# Designing a nanobody for a greasy patch ringed by charge

The target is a predicted Fe-Mo cluster-binding protein of the NifX family, from Negativicutes; the sequence may be one domain of it. The site poses a mixed chemical problem. A helix offers a tryptophan and a leucine, which favor oily partners, but glutamates and a lysine sit among them, and a nearby strand adds more charge. A binder has to cover the greasy surface without leaving the charges unanswered.

The binder is a nanobody, numbered sequentially along the chain shown. Every structure and outcome here is computed by a prediction model; nothing has been measured in the lab.

Target sequence: MSYKVAISSTDGKVVNQHFGHTEKFLIVQVDEKKEYRFLEDRSIESPCNAGGHDEWALEKAVLAVSDCRYVLCAQIGGGAGRVLEIHGIQAITIRDFIENAMKKIIAYDAKQNKLKVKAEPVL

Starting nanobody: EVQLVESGGGLVEAGGSLRLSCVASGLTNLIAVMAWFRQVPGQEREFVSHILWRARYTYYADSVKGRFTISRDNAKNAMYLQMNELKPDDTAVYYCAAVLKGSSSSPKPKYREFWGQGTQVTVSS

In the starting model, the binder's Val33, Ala35 and Phe37 lie against the target's Trp56, and Val99 in CDR3 reaches Trp56, Lys60 and Leu63. Binder Glu113 forms a salt bridge with target Lys60, while Tyr57 and Tyr59 in CDR2 meet Glu55. This is the first baseline. Each design below changes the current baseline, which is replaced only when a design scores above it.

## 1. A35Y + V99G + S103D

Ala35, in CDR1, touches the target's Trp56. Val99, in CDR3, covers Trp56, Lys60 and Leu63, while Ser103, further along that loop, has no steady target contact. The mutations bring in a large aromatic ring, remove a side chain and add a negative charge.

This design scores far below the baseline, which stays. The model no longer places the binder with confidence, so there are no new contacts to read, and the three changes can't be separated.

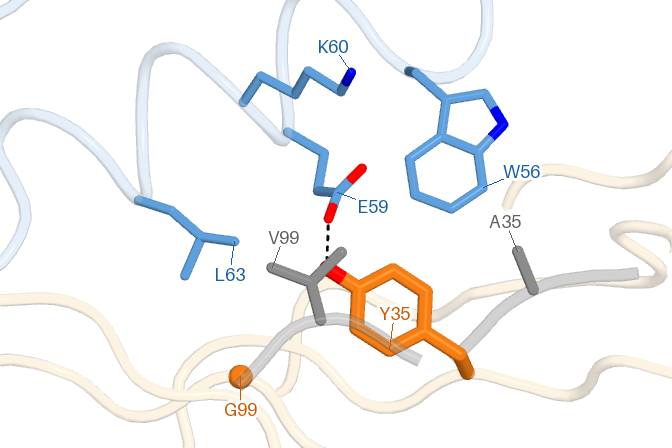
A35Y and V99G beside target residues Trp56, Glu59, Lys60 and Leu63, with the old side chains in gray, the new ones in orange and the target in blue. Only one of the repeated predictions is pictured each time, with dashes for its possible hydrogen bonds; the discussion ignores those that don't recur across predictions.

## 2. V99A

Here Val99 changes alone. Its side chain lies against Trp56, Lys60 and Leu63 of the target, and alanine keeps the oily character but is smaller.

Predicted affinity is far lower, and the baseline is kept. The model loses its confident placement again. A likely reason is that alanine is too small to fill the space valine occupies between these residues.

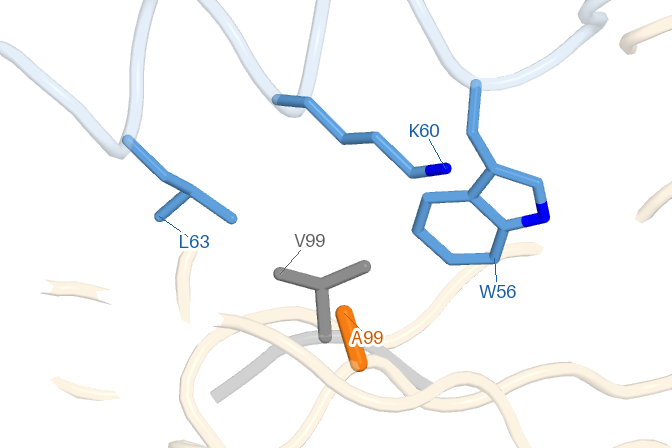
V99A beside target residues Trp56, Lys60 and Leu63.

## 3. L52F + S103R + E113F

Leu52, in CDR2, rests on the target's Glu59. Ser103 makes no steady contact, and Glu113, late in CDR3, holds the salt bridge with Lys60. Phenylalanine replaces the first and last, and arginine replaces the serine.

The mutations are together predicted to destabilize the complex severely, so the baseline stands. No reliable pose remains. Losing the negative charge opposite Lys60 may contribute, but this design doesn't isolate it.

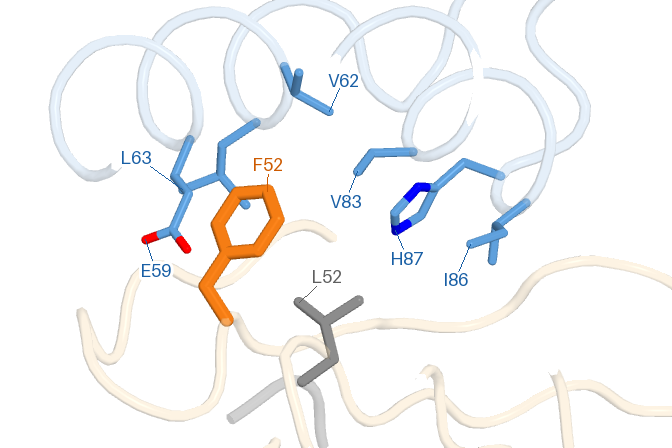
L52F beside target residues Glu59, Val62, Leu63, Val83, Ile86 and His87.

## 4. S103R + S104D + R112I

All three positions are in CDR3. Ser103 is free of steady contacts, Ser104 gives a backbone hydrogen bond to the target's Arg42, and Arg112 only grazes Leu63 and Ala64. The mutations add a positive charge, add a negative one and swap an arginine for an oily side chain.

The result is far worse than the baseline, which is not replaced. With no dependable pose, the contacts can't say which change matters.

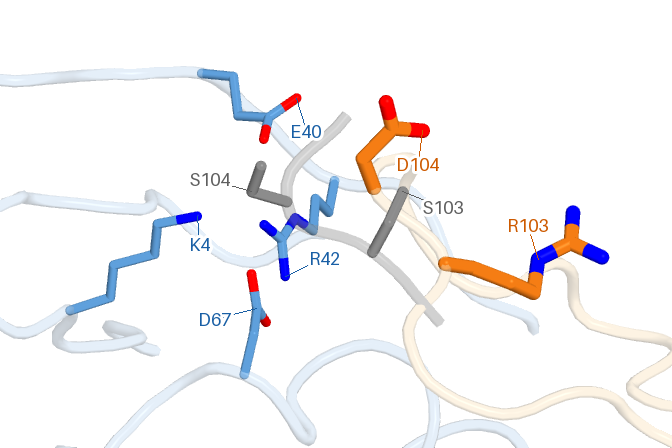
S104D and S103R, laid onto the earlier design's pose, near target residues Lys4, Glu40, Arg42 and Asp67.

## 5. A32G + S103A + S104G

Ala32, in CDR1, touches the target's Leu63. Ser103 has no steady contact, and Ser104 offers its backbone hydrogen bond to Arg42. All three side chains become smaller or disappear.

This design scores above the baseline and replaces it. Gly104 keeps the bond to Arg42, while Gly32 now has only a glancing contact with Leu63. Elsewhere, Val33 gains contact with Leu63, Leu52 meets His87, and Gly102 forms a backbone-to-backbone hydrogen bond with Leu63. Smaller side chains may let the loops settle closer, but the credit belongs to the set.

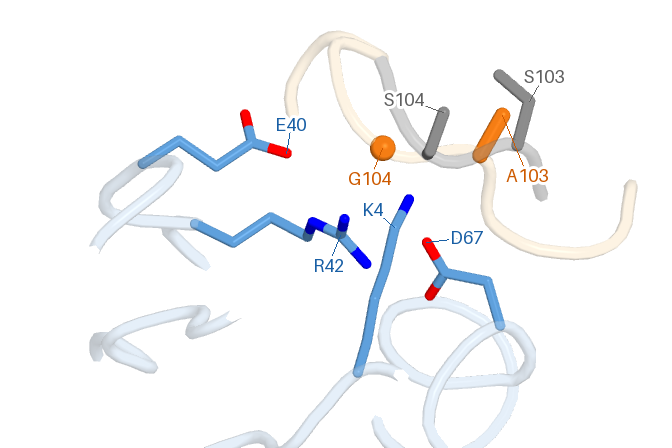
S104G and S103A near target residues Lys4, Glu40, Arg42 and Asp67.

## 6. Y57Q

Tyr57, in CDR2, lays its ring against the target's Ile86. Glutamine is polar and has no ring.

The modelled interaction gets weaker, and the baseline remains. Gln57 makes only slight contact with Ile86, probably because a polar side chain is a poorer partner for an oily isoleucine than an aromatic one.

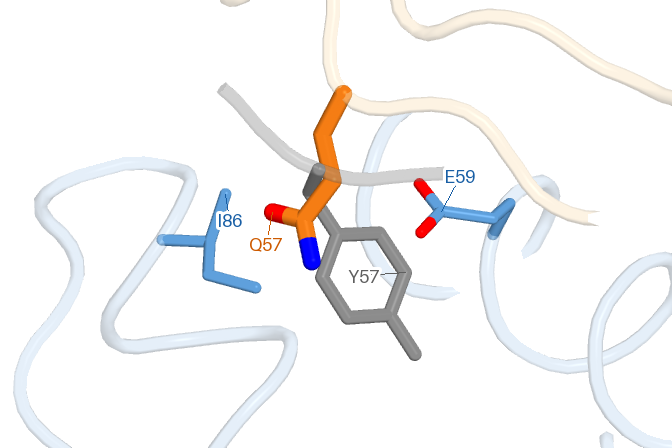
Y57Q beside target residues Glu59 and Ile86.

## 7. G102A

Gly102, in CDR3, makes two backbone hydrogen bonds, one with the backbone of the target's Leu63 and one to Ser66. Alanine adds a single methyl group.

Predicted affinity is higher, and this becomes the new baseline. Both hydrogen bonds survive, and the methyl group now touches Ala64 and Asp67. That small extra contact, gained at no cost to the backbone bonds, is the likely benefit.

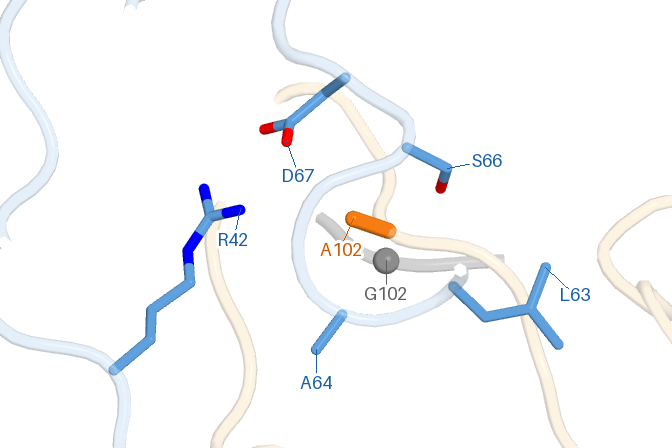
G102A near target residues Arg42, Leu63, Ala64, Ser66 and Asp67.

## 8. S106L

Ser106, also in CDR3, lightly brushes the target's Glu40 and Arg42. Leucine is larger and oily.

The mutation is predicted to stabilize the complex, and it is carried forward. Leu106 now rests firmly on Arg42 and Ala64. The gain probably comes from the added nonpolar surface, which suits Ala64 and the carbon-rich part of the arginine side chain.

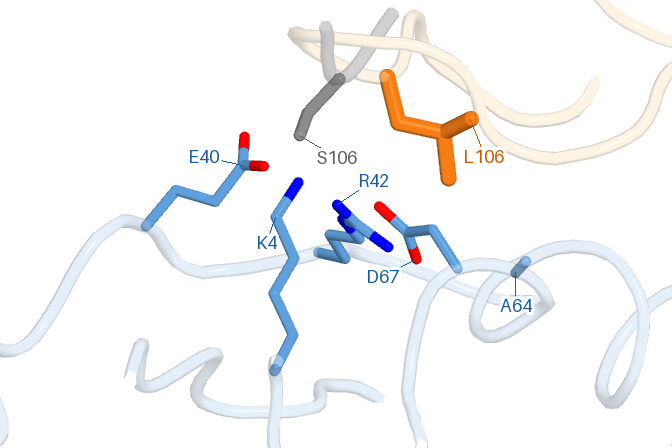
S106L near target residues Lys4, Glu40, Arg42, Ala64 and Asp67.

## 9. L52I

Leu52, in CDR2, now contacts the target's His87. Isoleucine has the same size and greasiness but a different shape.

This one scores below the baseline and is not kept. Yet Ile52 touches Glu59, Ile86 and His87, binder His50 gains a hydrogen bond to Glu59, and Arg112 meets Ala64. The contacts therefore don't explain the drop.

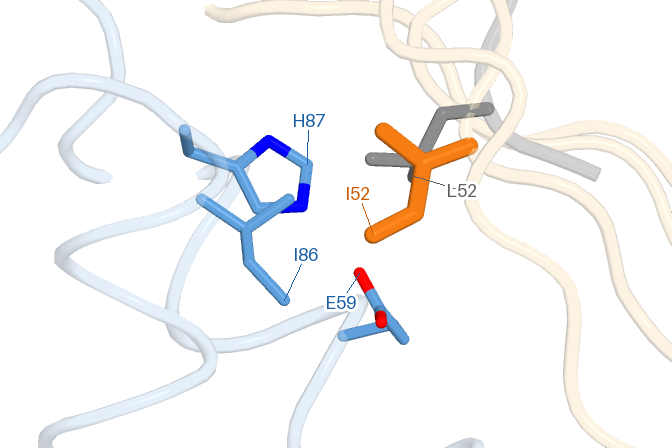
L52I beside target residues Glu59, Ile86 and His87.

## 10. V33A + R56P + R112Y

Val33, in CDR1, covers the target's Trp56 and Leu63. Arg56, in CDR2, has no steady contact, and Arg112, in CDR3, skims Ser43, Lys60 and Ala64. The mutations trim the valine, put a rigid proline in CDR2 and place an aromatic ring in CDR3.

Predicted affinity falls a long way, and the baseline holds. The model finds no trustworthy pose. Less oily cover over Trp56 could be part of it, but the other two changes may matter as much.

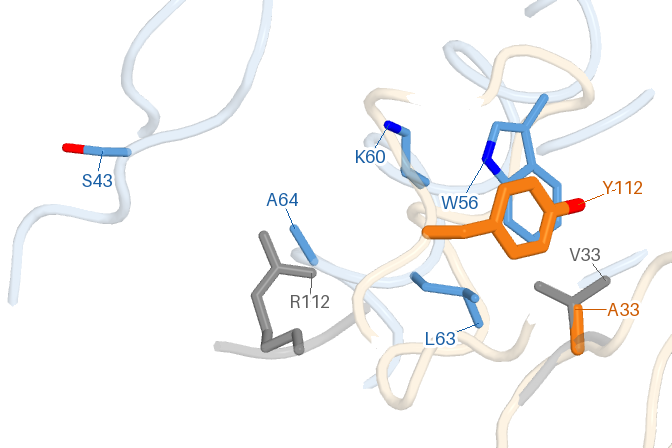
V33A and R112Y, laid onto the earlier design's pose, near target residues Ser43, Trp56, Lys60, Leu63 and Ala64.

## 11. E113H

Glu113 is tested alone, with its salt bridge to the target's Lys60 at stake. Histidine is polar but usually carries little charge at neutral pH.

The complex is predicted to be strongly destabilized, so the mutation is dropped. Confidence in the pose disappears. The likely reason is that histidine can't supply the negative charge that balances Lys60.

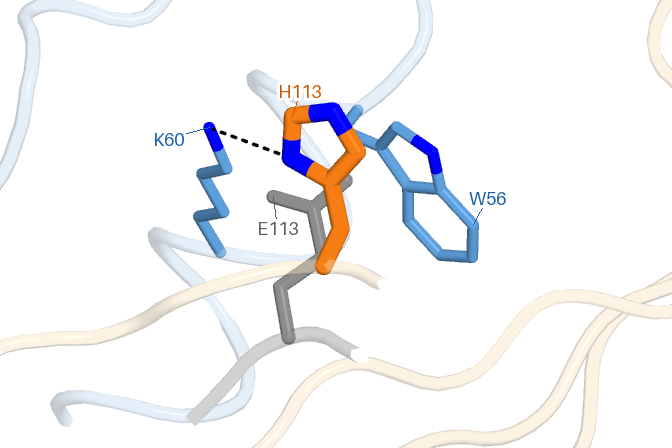
E113H beside target residues Trp56 and Lys60.

## 12. G32R

Gly32, in CDR1, just reaches the target's Leu63. Arginine brings a long, positively charged side chain.

The modelled interaction becomes far weaker, and the baseline is unchanged. Arg32 does cover Leu63, but the pose shifts. Val33 loses Leu63, and Ala102 loses its hydrogen bonds with Leu63 and Ser66. A new salt bridge between binder Lys108 and target Glu40 doesn't make up for this. Arginine is probably too bulky here.

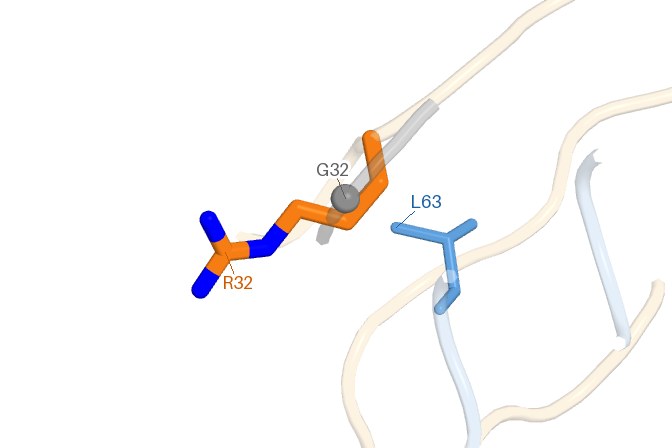
G32R beside target residue Leu63.

## 13. V99W + S105R + R112L

Val99 covers Trp56, Lys60 and Leu63 of the target. Ser105 has a faint contact with Glu40, and Arg112 skims Ser43, Lys60 and Ala64. All three are in CDR3, and all receive larger or oilier replacements.

The design lands far below the baseline, which is retained. No confident pose survives. Tryptophan may be too large for valine's place, though the other mutations cloud that reading.

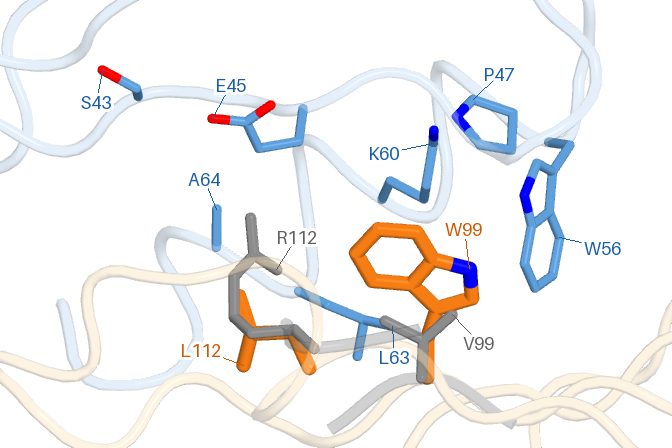
V99W and R112L near target residues Ser43, Glu45, Pro47, Trp56, Lys60, Leu63 and Ala64.

## 14. S105N

Ser105, changed alone this time, makes its faint contact with the target's Glu40. Asparagine is a little larger and still polar.

Predicted affinity is lower, and the baseline stays in place. Asn105 has no steady contact, and its neighbor Leu106 loses both Arg42 and Ala64. That loss next door is the probable cause.

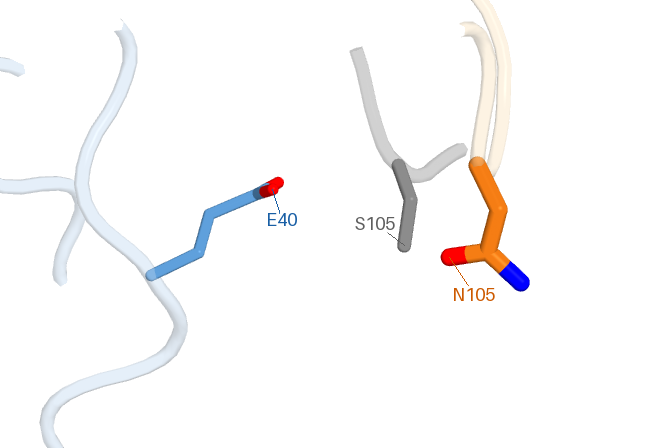
S105N beside target residue Glu40.

## 15. G32K

Gly32 has its slight contact with the target's Leu63. Lysine is another long, positively charged side chain.

The outcome is far worse than the baseline, so glycine remains. Lys32 lies on Leu63, but the pose shifts again: Val33 loses Leu63, Ala97 loses Trp56, and Ala102 loses its backbone bond with Leu63. As with arginine, size is a likely culprit.

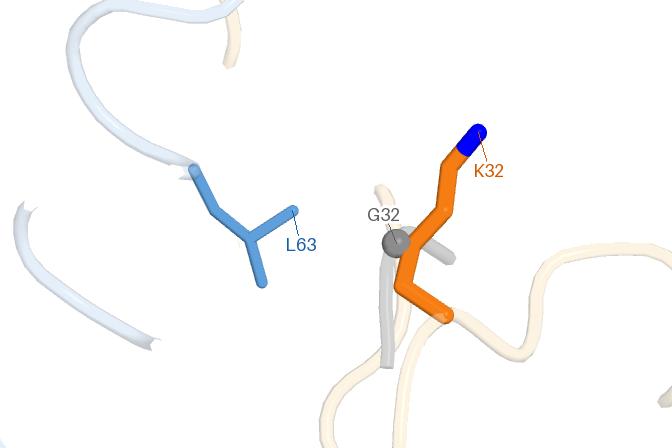
G32K beside target residue Leu63.

## 16. Y59T

Tyr59, in CDR2, lies against the target's Glu55. Threonine is much smaller and has no ring.

The prediction is about level with the baseline, so the mutation isn't adopted. Thr59 hardly meets Glu55, but binder His50 gains a hydrogen bond to Glu59, which may offset the loss.

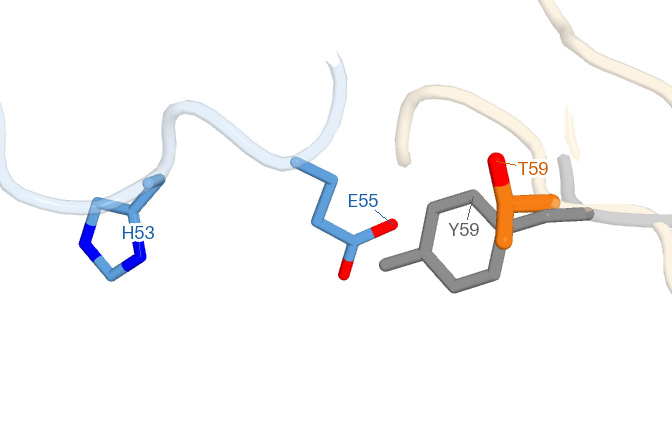
Y59T beside target residues His53 and Glu55.

## 17. A97S + A102F + E113W

Ala97, in CDR3, touches the target's Trp56. Ala102 holds its backbone bonds with Leu63 and Ser66 and contacts Asp67, and Glu113 pairs with Lys60. The replacements are a small polar residue and two large aromatics.

Together they are predicted to weaken binding drastically, and the baseline survives. The pose is no longer reliable. Removing Glu113's charge is a plausible factor, but the design can't single it out.

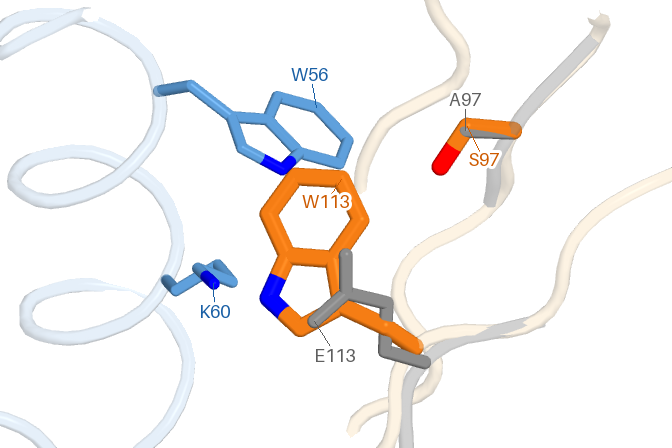
E113W and A97S, laid onto the earlier design's pose, near target residues Trp56 and Lys60.

## 18. A35E

Ala35, in CDR1, sits against the target's Trp56. Glutamate is longer and negatively charged.

This design scores far below the baseline and is rejected. The confident pose is lost, probably because a charged side chain is a poor fit against the tryptophan's oily ring.

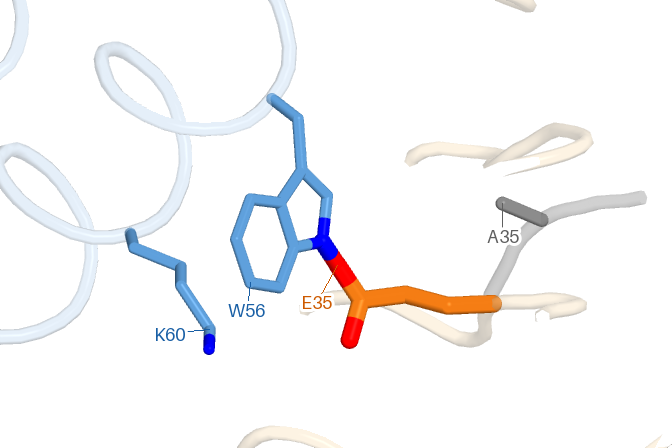
A35E beside target residues Trp56 and Lys60.

## The final design

The best design is the baseline set by S106L. It carries A32G, G102A, S103A, S104G and S106L, and its predicted affinity is far higher than the starting nanobody's.

Final nanobody: EVQLVESGGGLVEAGGSLRLSCVASGLTNLIGVMAWFRQVPGQEREFVSHILWRARYTYYADSVKGRFTISRDNAKNAMYLQMNELKPDDTAVYYCAAVLKAAGSLPKPKYREFWGQGTQVTVSS

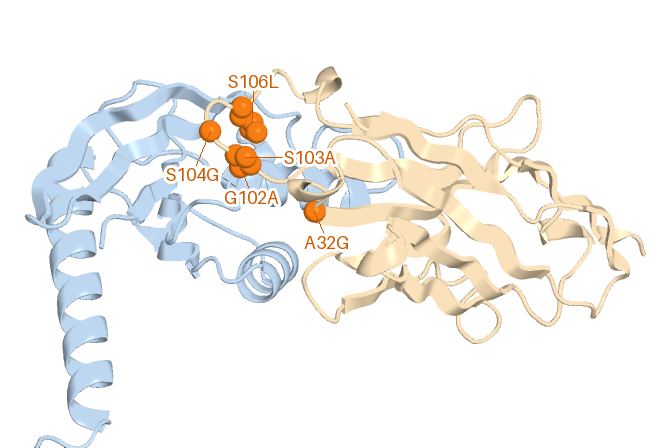
The whole final complex, with the target in pale blue, the binder in pale orange and the side chains that differ from the start as orange spheres.

## What this target wants from a binder

The predictions favor a compact, oily center over the target's Trp56 and Leu63. Val99 is its clearest anchor: alanine alone is predicted to be very costly, and glycine and tryptophan fail in combinations. Position 35 should stay small and uncharged, since glutamate fares badly alone and tyrosine fails in a set. Val33 also covers this center, though its own worth was never isolated.

Lys60 wants a negative charge opposite it. Histidine in place of Glu113 is predicted to be very harmful, and both designs with an aromatic there also fail.

CDR3 gains from modest additions where there is room. Alanine at 102 keeps the backbone bonds and adds contact, and leucine at 106 covers Arg42 and Ala64. Ser105 is best left alone, as asparagine there appears to disturb Leu106.

In CDR2, an aromatic residue at 57 suits Ile86 better than glutamine does, and leucine at 52 is preferred to isoleucine for reasons the contacts don't show. Position 59 looks tolerant.

Above all, avoid long, charged side chains at position 32. Both arginine and lysine touch Leu63 there, yet both shift the pose and cost contacts elsewhere. A new contact helps only if the rest of the interface stays in place.